The target is the Imm59 family immunity protein from Lactobacillaceae.

Target sequence: MDEKSAKKIITNENLDVNWFNAHELRPYEMVISKVDGRYAVFGTDERAGVWGLITKFDDEEKALDDLIKKARIKI

Starting nanobody, the binder: QVQLVESGGGLVQAGGSLRLSCAASGSTFSIGPMGWYRQAPGKERELVAAISRYGTTIYYADSVKGRFTISRDNAKNTVYLQMNSLKPEDTAVYYCAAVDYIRLENYWGQGTQVTVSS

Co-folded model of the target and the binder:
Amino acid sequence: MDEKSAKKIITNENLDVNWFNAHELRPYEMVISKVDGRYAVFGTDERAGVWGLITKFDDEEKALDDLIKKARIKI
Amino acid sequence: QVQLVESGGGLVQAGGSLRLSCAASGSTFSIGPMGWYRQAPGKERELVAAISRYGTTIYYADSVKGRFTISRDNAKNTVYLQMNSLKPEDTAVYYCAAVDYIRLENYWGQGTQVTVSS
């Protein structure tokens, strides 16, 4: 999915997503960030620490698909 | 660079127990969560259990709850999986995983075979 579609879903479903480092890491959220020219998707734990595997993508739309899928499962 | 070495796999009869260990070596000071995955022939790799750096967040797959226990010893950079009441459906290659929370990198072990006979 593209950014416009992803942002609409995040808002409409009230998903806990940290969008490209919009703020510091918070507990129990899904994060997308750009790291070394790639898109990284990961979750956070109760201490706002990195939780679960880091998934990296070259394609932003595939990264956004993964972000939304995981954010829906987490809550 | 981080290397993960699993041990403790083998052949066991149903109802038996095994204890898996996974030692991390190398640049391990920024290792955060660690976990165990498994993959049976013809199936996708699935998350079995995971534990946060300080042990305050723990996850178990529903299929192993009450039978498996994950723990870690940060002084040894080692994660353990105690597997009790083993069933034939637990037969798989078990993989250790660790995440570097500074580099945002995953590390995998080579896997250890667990075979549960009926």
């Amino acid at each position: 999915m593209d950014e416009k579609s992803a942002k609409k879903i995040i808002t409409n479903e009230n998903l806990d997503v940290n969008w490209f480092n919009a703020h510091e890491l918070r507990p129990y959220e899904m994060v997308i960030s750009k790291v070394d020219g790639r898109y990284a998707v990961f979750g956070t734990d109760e201490r706002a620490g990195v939780w679960g595997l880091i998934t990296k993508f070259d394609d932003e739309e595939k990264a956004l698909d993964d972000l939304i899928k995981k954010a829906r499962i987490k809550i | 660079q981080v290397q993960l070495v699993e041990s403790g796999g083998g052949l066991v009869q149903a109802g038996g127990s095994l204890r898996l260990s996974c030692a991390a070596s190398g640049s391990t000071f920024s290792i955060g969560p660690m976990g165990w995955y498994r993959q049976a022939p013809g199936k996708e790799r699935e998350l079995v259990a995971a534990i946060s750096r300080y042990g305050t967040t723990i996850y178990y797959a529903d299929s192993v709850k009450g039978r498996f226990t994950i723990s870690r010893d940060n002084a040894k950079n080692t994660v353990y999986l105690q597997m009790n009441s083993l069933k034939p459906e637990d037969t798989a290659v078990y993989y250790c995983a660790a995440v570097d929370y500074i580099r945002l990198e995953n590390y995998w072990g080579q896997g250890t075979q667990v075979t549960v006979s009926s």

Every structure and every effect on binding described here was computed, so treat them as reasonable guesses from a model and not as measurements.

Round one started from that nanobody, which was therefore the current lead. Residues in both chains are numbered straight along the sequence. The change was Tyr59Phe/Asn106Arg. Tyr59, in CDR2, only grazed the target's Trp51. Asn106, in CDR3, lay against the target's Leu53 and Ile54, and its side chain hydrogen-bonded to the backbone of Ile54. The pair was predicted to be strongly deleterious, and the lead stayed as it was. The model could not place the variant with any confidence, so there were no new contacts to read. Arginine's length and charge probably suited that nonpolar spot poorly, though the two changes can't be separated here.

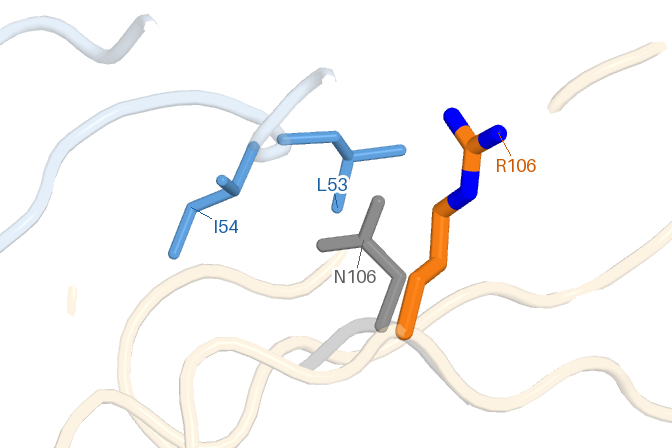
Close-up of Asn106Arg near the target's Leu53 and Ile54, with the old side chain in gray, the new one in orange and the target's residues in blue. Dashes in these pictures mark polar contacts in a single prediction; the text follows the consensus of the predictions, so the two can differ.

Round two changed two CDR2 residues, Ser52Thr/Thr56Ile. In the lead, Ser52 sat against the target's Trp51, and Thr56 hydrogen-bonded to the target's Glu46. The double change was expected to be a weaker binder and was dropped. Thr52 now reached Asp45 as well as Trp51, while Ile56 gave up the hydrogen bond and leaned on Glu46 and Arg47. Contact was broader, if anything, so the contacts don't explain the loss.

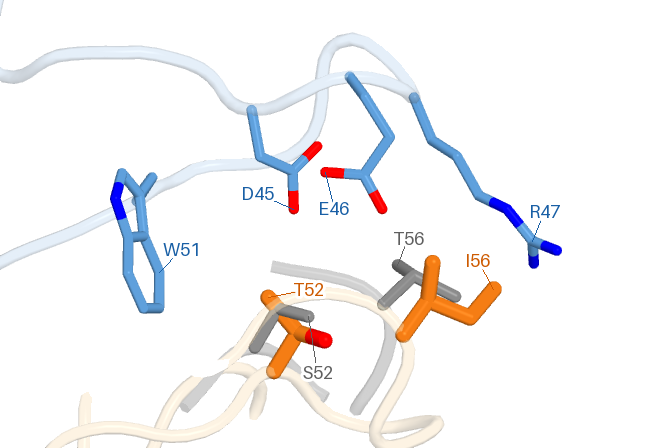
Close-up of Ser52Thr/Thr56Ile with the target's Asp45, Glu46, Arg47 and Trp51.

In round three the change was Pro33Leu/Asn106Val. Pro33, in CDR1, covered part of the target's Val50 and Trp51. Asn106 had the contacts we saw in round one. Together the changes were predicted to diminish binding severely, and the lead was kept. Again the modelled pose was too uncertain to interpret. Valine cannot make the side-chain hydrogen bond that asparagine made to Ile54's backbone, which may be part of the problem, but Leu33 could share the blame.

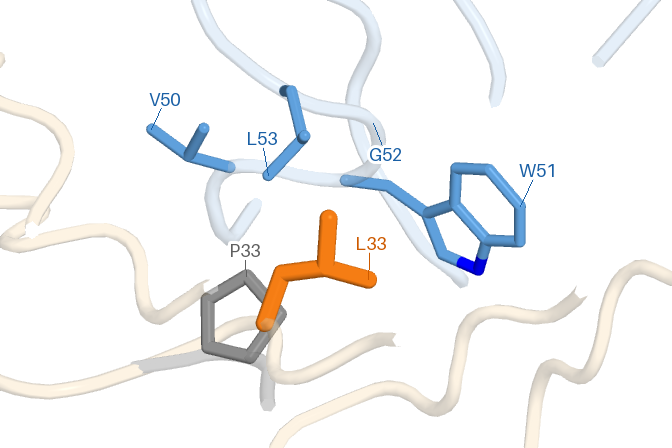
Close-up of Pro33Leu with the target's Val50, Trp51, Gly52 and Leu53.

Round four combined Ser52Thr/Leu104Asn. Ser52 touched Trp51, as before. Leu104, in CDR3, rested on the target's Phe42 and Ile54, and its backbone hydrogen-bonded to Lys56. This variant was expected to be a much weaker binder, so the current lead did not move. No trustworthy placement came out of the model. A polar asparagine may have been a poor replacement for leucine beside Phe42 and Ile54, but Thr52 was there too.

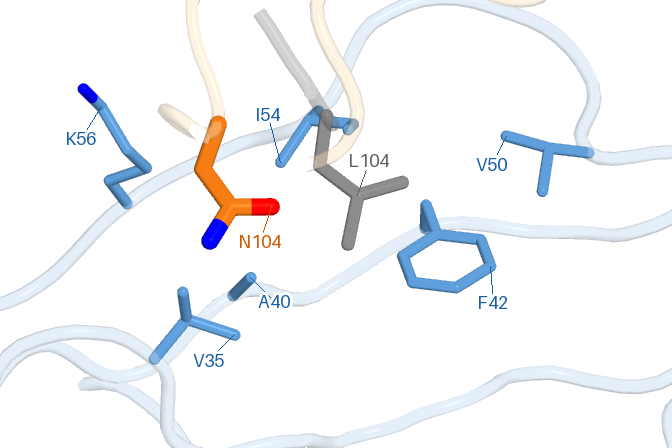
Close-up of Leu104Asn with the target's Val35, Ala40, Phe42, Val50, Ile54 and Lys56.

Round five was a single change in CDR3, Val99Thr. Val99 nestled against the target's Leu53 and Ile54. The change was predicted to be neutral, and the lead stayed in place. Thr99 kept its contact with Ile54, lost the one with Leu53, and its side chain picked up a hydrogen bond to the backbone of Gly52. Nearby, Pro33 gained contact with Gly52, Ser52 with Asp45, and Leu104 with Val35. Threonine is close to valine in size, so a similar fit with a little polarity traded in seems a fair reading.

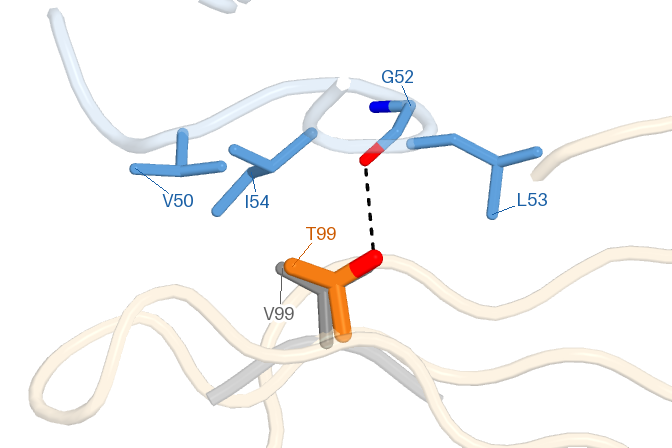
Close-up of Val99Thr with the target's Val50, Gly52, Leu53 and Ile54.

Round six tried Thr57Phe in CDR2. Thr57 did two jobs, hydrogen-bonding to the target's Glu46 and resting on Trp51. The change was predicted to be deleterious, and Thr57 was retained. Phe57 still covered Trp51 and added contact with Asp45, but its side chain has no polar group, so the hydrogen bond to Glu46 was gone. That loss is the likeliest reason.

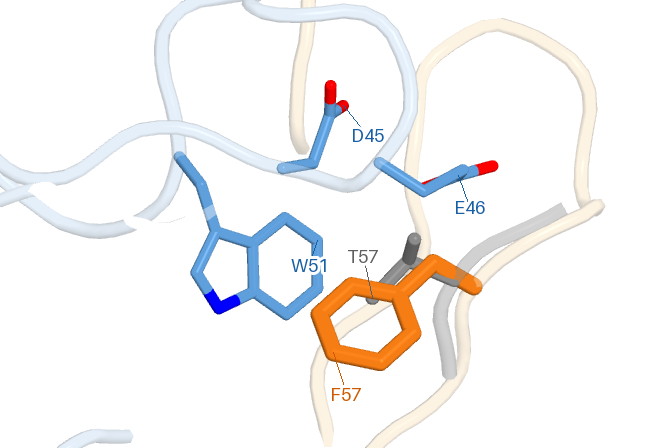
Close-up of Thr57Phe with the target's Asp45, Glu46 and Trp51.

Round seven paired a CDR2 change with a CDR3 change, Thr56Gln/Tyr101Asp. Thr56 hydrogen-bonded to Glu46, and Tyr101 lay against the target's Val50. The pair was predicted to be beneficial, and it became the current lead, so everything from here on carried Gln56 and Asp101. Gln56 kept touching Glu46, without the hydrogen bond, and Asp101 still met Val50. Those contacts don't account for the gain, and nothing here tells us which change deserves the credit.

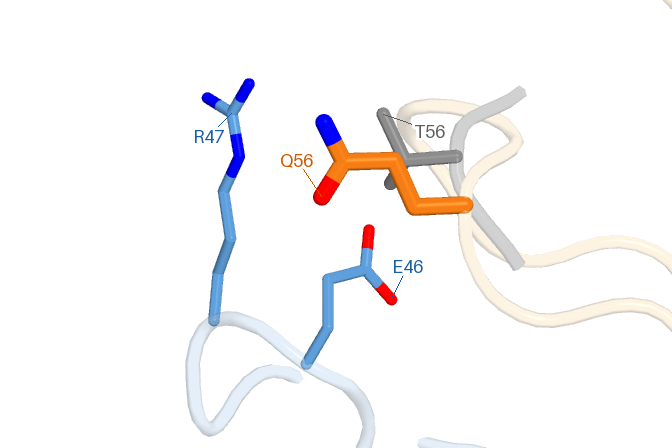
Close-up of Thr56Gln with the target's Glu46 and Arg47.

Round eight went back to CDR2 with Ser52Tyr. In the new lead, Ser52 touched Asp45 and Trp51 and hydrogen-bonded to Glu46. Tyrosine was expected to make a much weaker binder, and the lead held. The model gave no dependable pose for it. Serine is small and tyrosine is large, so the simplest inference is that the bulk did not fit at this crowded point.

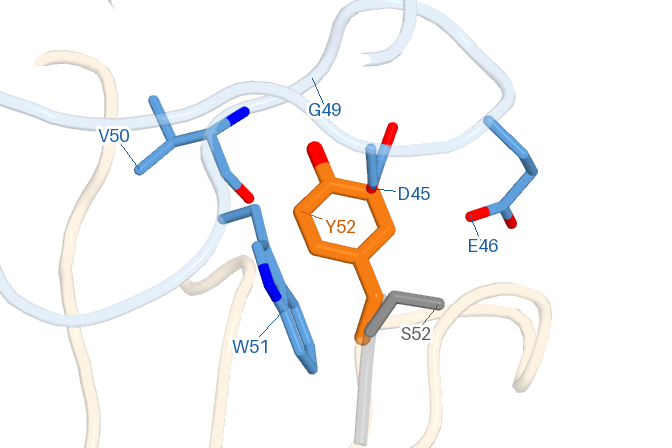
Close-up of Ser52Tyr, laid onto the earlier design's pose, with the target's Asp45, Glu46, Gly49, Val50 and Trp51.

Round nine replaced the CDR1 proline with a charged residue, Pro33Arg. Pro33 was still resting on Val50 and Trp51. The substitution was predicted to be strongly deleterious, and Pro33 stayed. Arg33 touched Trp51 and Gly52 but lost Val50. A long, positively charged side chain probably pays a price for sitting against such a nonpolar surface, with no partner for its charge among these contacts.

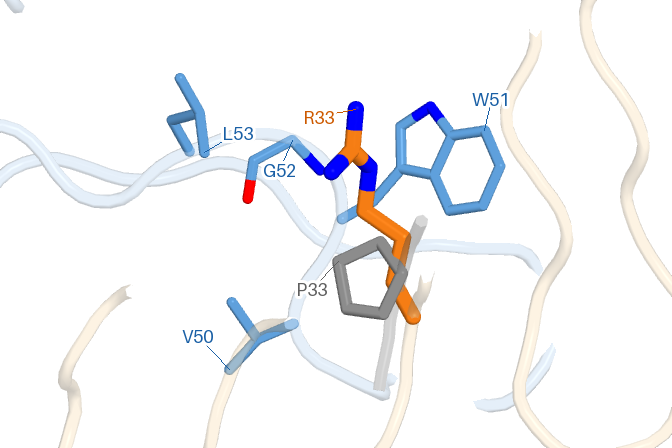
Close-up of Pro33Arg with the target's Val50, Trp51, Gly52 and Leu53.

Round ten took two CDR2 positions at once, Ile51Leu/Thr57Val. Ile51 made only marginal contact with the target's Trp51, whereas Thr57 hydrogen-bonded to Glu46 and covered Trp51. Binding was predicted to diminish sharply, and the lead was unchanged. The pose was unreliable, so no contacts can be quoted. Valine is shaped much like threonine but lacks the hydroxyl, so losing the hydrogen bond to Glu46 may well have mattered, with the caveat that Ile51 changed too.

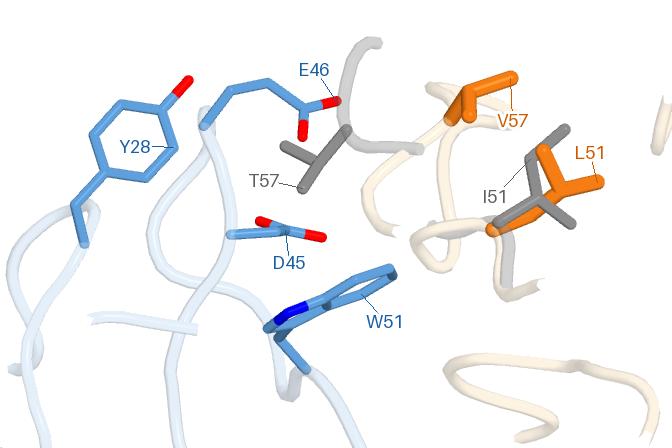
Close-up of Ile51Leu/Thr57Val, laid onto the earlier design's pose, with the target's Tyr28, Asp45, Glu46 and Trp51.

Round eleven tested one of the lead's newer residues with Gln56Pro. Gln56 sat against Glu46 at the edge of CDR2's contact area. This one was expected to bind about as well as the lead, which was kept. Pro56 leaned on Glu46 in much the same way. Since the contact survived without glutamine's polar group, that group is probably not essential here.

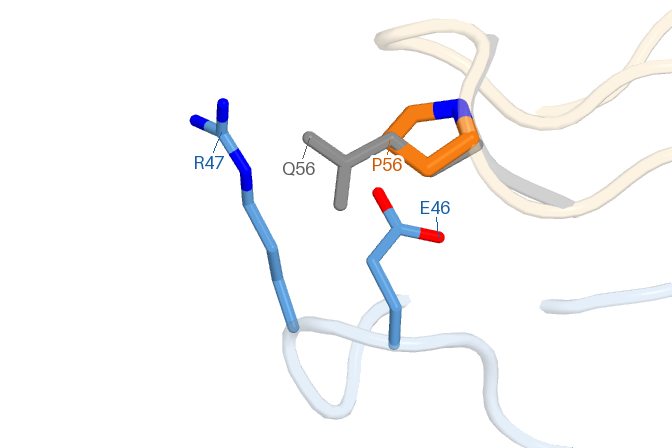
Close-up of Gln56Pro with the target's Glu46 and Arg47.

Round twelve stripped a CDR3 side chain away, Leu104Gly. In the lead, Leu104 touched Ile54, and its backbone hydrogen-bonded to Lys56. The change was predicted to boost binding, so Gly104 joined Gln56 and Asp101 in the current lead. The backbone hydrogen bond to Lys56 remained. The binder's Glu105 lost its salt bridge with Lys56, but Pro33 gained contact with Gly52, the framework residue Leu47 reached Ile75, and Thr57's side chain now also hydrogen-bonded to Glu46's backbone. One plausible reading is that removing the leucine's bulk let the binder settle more closely elsewhere.

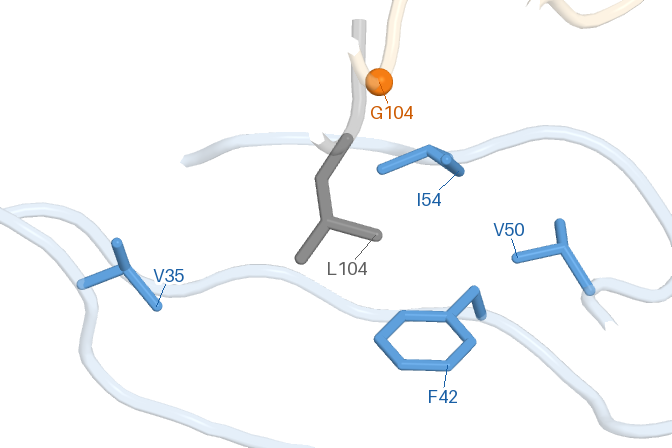
Close-up of Leu104Gly with the target's Val35, Phe42, Val50 and Ile54.

Round thirteen made the change Ile51Glu/Gly104Phe. Ile51 was still at the margin of Trp51, and Gly104 offered only its backbone hydrogen bond to Lys56. Together these were predicted to be deleterious, and neither was carried forward. Phe104 covered Phe42 and Ile54 and kept the backbone hydrogen bond, and Glu105 even recovered its salt bridge with Lys56. Glu51 still scarcely met Trp51. The added contacts clearly don't explain a loss, and the two changes remain tangled.

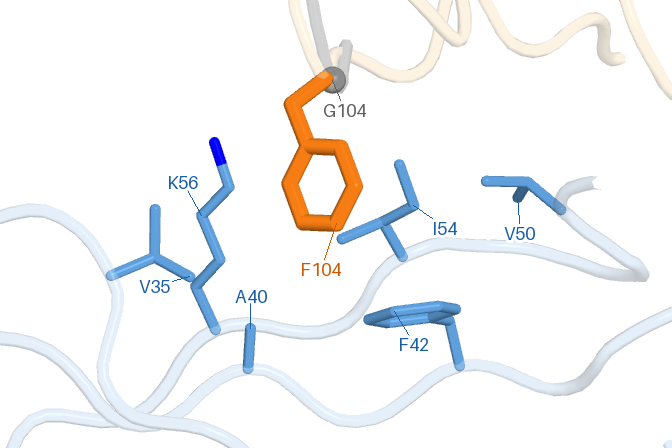
Close-up of Gly104Phe with the target's Val35, Ala40, Phe42, Val50, Ile54 and Lys56.

Round fourteen returned to CDR3 for Asn106Asp, alone this time. Asn106 rested on Leu53 and Ile54, with its side chain hydrogen-bonded to Ile54's backbone. The variant was expected to be a far weaker binder, and Asn106 stayed in the lead. No confident placement emerged. Aspartate is almost the same size as asparagine, so the likely culprit is swapping a neutral amide for a negative charge.

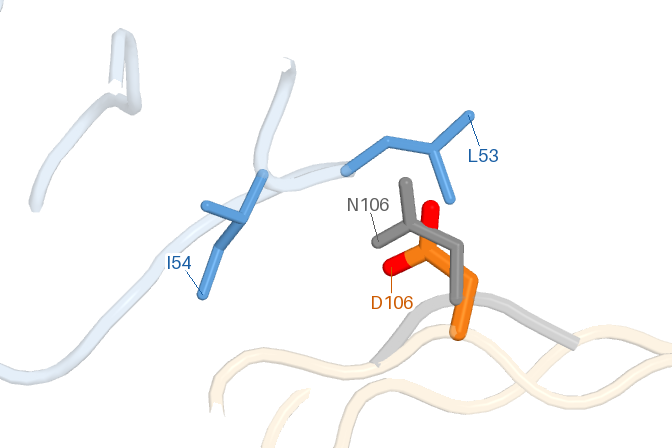
Close-up of Asn106Asp with the target's Leu53 and Ile54.

Round fifteen isolated the far end of CDR2 with Tyr59Glu. By now Tyr59 was lying against both Trp51 and Ile75 of the target. Glutamate was predicted to be strongly deleterious, and the lead was retained. Glu59 kept only a trace of contact with Trp51, Leu47 lost Ile75, and Thr57 lost its hydrogen bond to Glu46's backbone. Putting a charge where an aromatic ring had covered nonpolar residues is the probable cause.

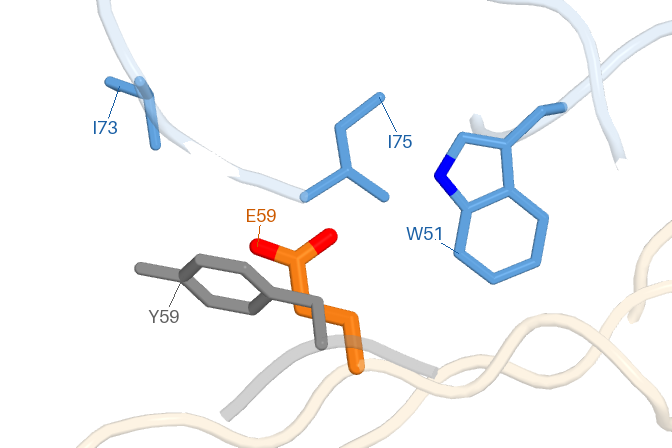
Close-up of Tyr59Glu with the target's Trp51, Ile73 and Ile75.

Round sixteen made a modest-looking change in CDR3, Val99Ile. Val99 sat against Leu53 and Ile54. The prediction was a much weaker binder, and valine was kept. The model could not settle on a pose. Isoleucine is just one carbon larger, so this position may simply have no room to spare.

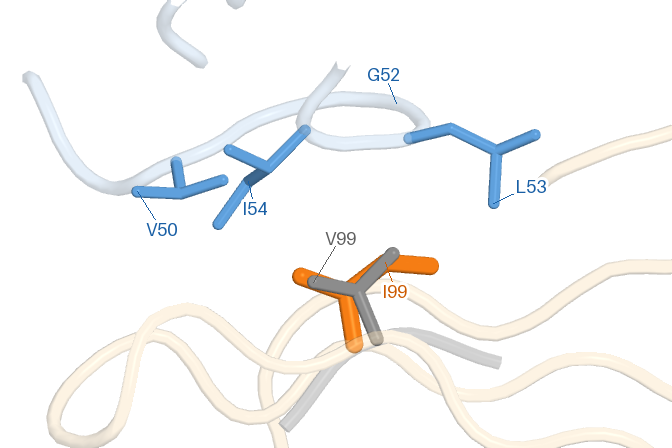
Close-up of Val99Ile with the target's Val50, Gly52, Leu53 and Ile54.

Round seventeen was Pro33His. In the current lead, Pro33 touched Val50, Trp51 and Gly52. Histidine was predicted to diminish binding, and the lead stood. His33 held on to Trp51 and Gly52 but let go of Val50. Val99 picked up contact with Val50, while Thr57 lost its hydrogen bond to Glu46's backbone. A larger, more polar ring probably matched this surface less well than compact proline.

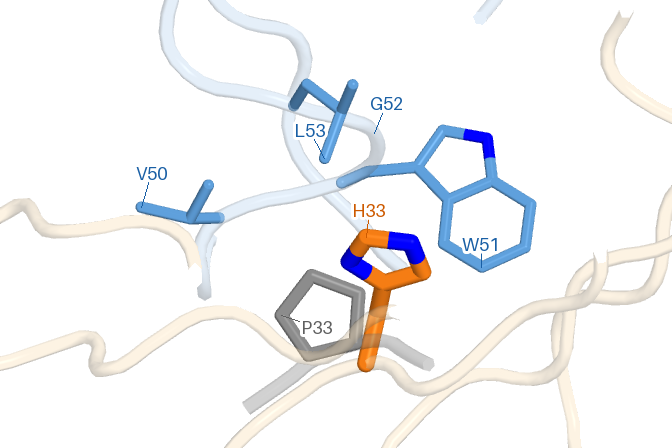
Close-up of Pro33His with the target's Val50, Trp51, Gly52 and Leu53.

Round eighteen joined CDR1 and CDR3 in Pro33Asn/Val99Thr. Pro33 covered Val50, Trp51 and Gly52, and Val99 covered Leu53 and Ile54. The combination was predicted to be neutral, so the lead was not replaced. Asn33's side chain hydrogen-bonded to the backbones of Val50 and Gly52 while resting on Trp51 and Gly52. Thr99 shifted its contact to Val50, and Thr57 again lost its bond to Glu46's backbone. Asparagine's new hydrogen bonds may have paid for the nonpolar contact given up.

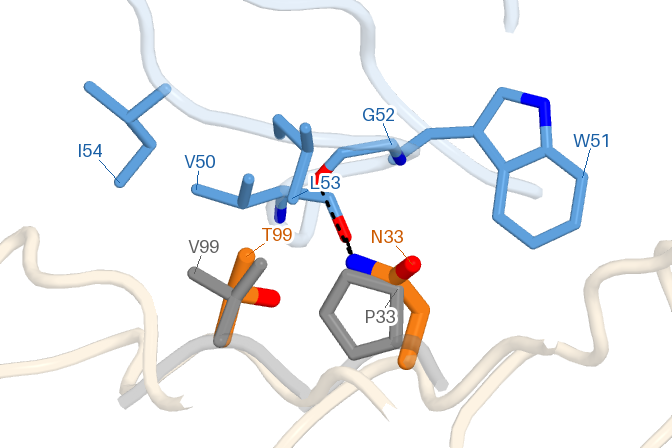
Close-up of Pro33Asn/Val99Thr with the target's Val50, Trp51, Gly52, Leu53 and Ile54.

Round nineteen put an aliphatic residue at the end of CDR2, Tyr59Ile. Tyr59 lay across Trp51 and Ile75. The change was expected to give a far weaker binder, and Tyr59 stayed. Ile59 still touched both residues, and Glu105 regained its salt bridge with Lys56, yet Leu47 lost Ile75 and Thr57 lost its bond to Glu46's backbone. Isoleucine is nonpolar but has no aromatic ring, which suggests the ring itself matters against Trp51.

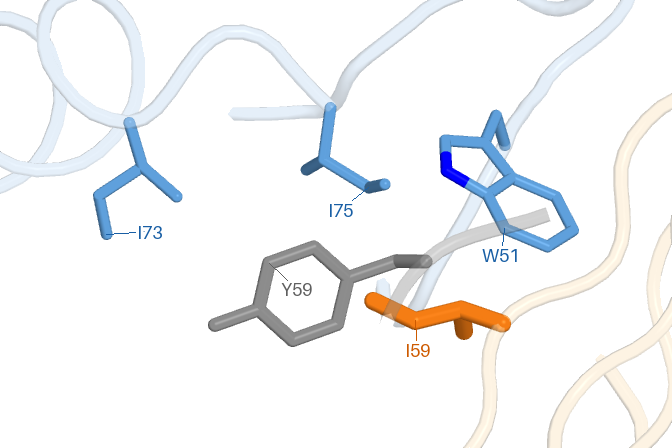
Close-up of Tyr59Ile with the target's Trp51, Ile73 and Ile75.

That was the last round. The best design was the lead from round twelve, the starting nanobody with Thr56Gln, Tyr101Asp and Leu104Gly. It was predicted to be a far stronger binder than the start, with a confidently modelled interface.

Final sequence: QVQLVESGGGLVQAGGSLRLSCAASGSTFSIGPMGWYRQAPGKERELVAAISRYGQTIYYADSVKGRFTISRDNAKNTVYLQMNSLKPEDTAVYYCAAVDDIRGENYWGQGTQVTVSS

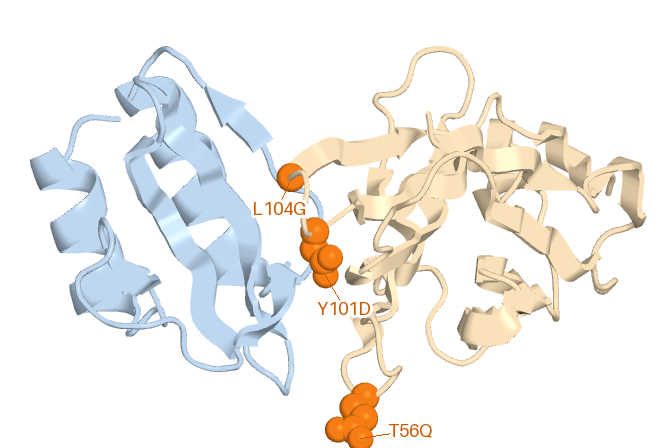
The whole final complex, with the target in pale blue, the binder in pale orange and the side chains that differ from the start as orange spheres.

So what does this target want, as far as the predictions go? Its centre is a nonpolar patch, Val50, Trp51, Leu53 and Ile54, with acidic Asp45 and Glu46 beside it.

Against Trp51 and Ile75, the predictions favored an aromatic residue at binder position 59. Glutamate and isoleucine each failed there alone, and phenylalanine failed only alongside another change, so the need for tyrosine's hydroxyl is unsettled. Position 57 favored threonine, which can hydrogen-bond to Glu46 and still cover Trp51. Position 52 favored small serine: tyrosine lost badly alone, and threonine lost both times, though always with a partner.

Facing Leu53 and Ile54, position 106 favored asparagine, a neutral side chain that can hydrogen-bond to Ile54's backbone. Aspartate alone was enough to spoil it. Position 99 favored something valine-sized. Threonine was tolerated, and isoleucine was not.

Position 33 favored a compact residue against Val50, Trp51 and Gly52. Proline served well, asparagine was tolerated together with Thr99, and arginine and histidine were not good substitutes.

Position 104 favored glycine over leucine, with its backbone still bonded to Lys56. Position 56 was forgiving, with glutamine and proline about equal. Aspartate at 101 arrived together with Gln56, so its own contribution is unknown.

The things to avoid were charge against the nonpolar patch, extra bulk at 52 and 99, and counting contacts as if they were affinity. The salt bridge from Glu105 to Lys56 makes that last point: it vanished in the best design and came back in two weaker ones.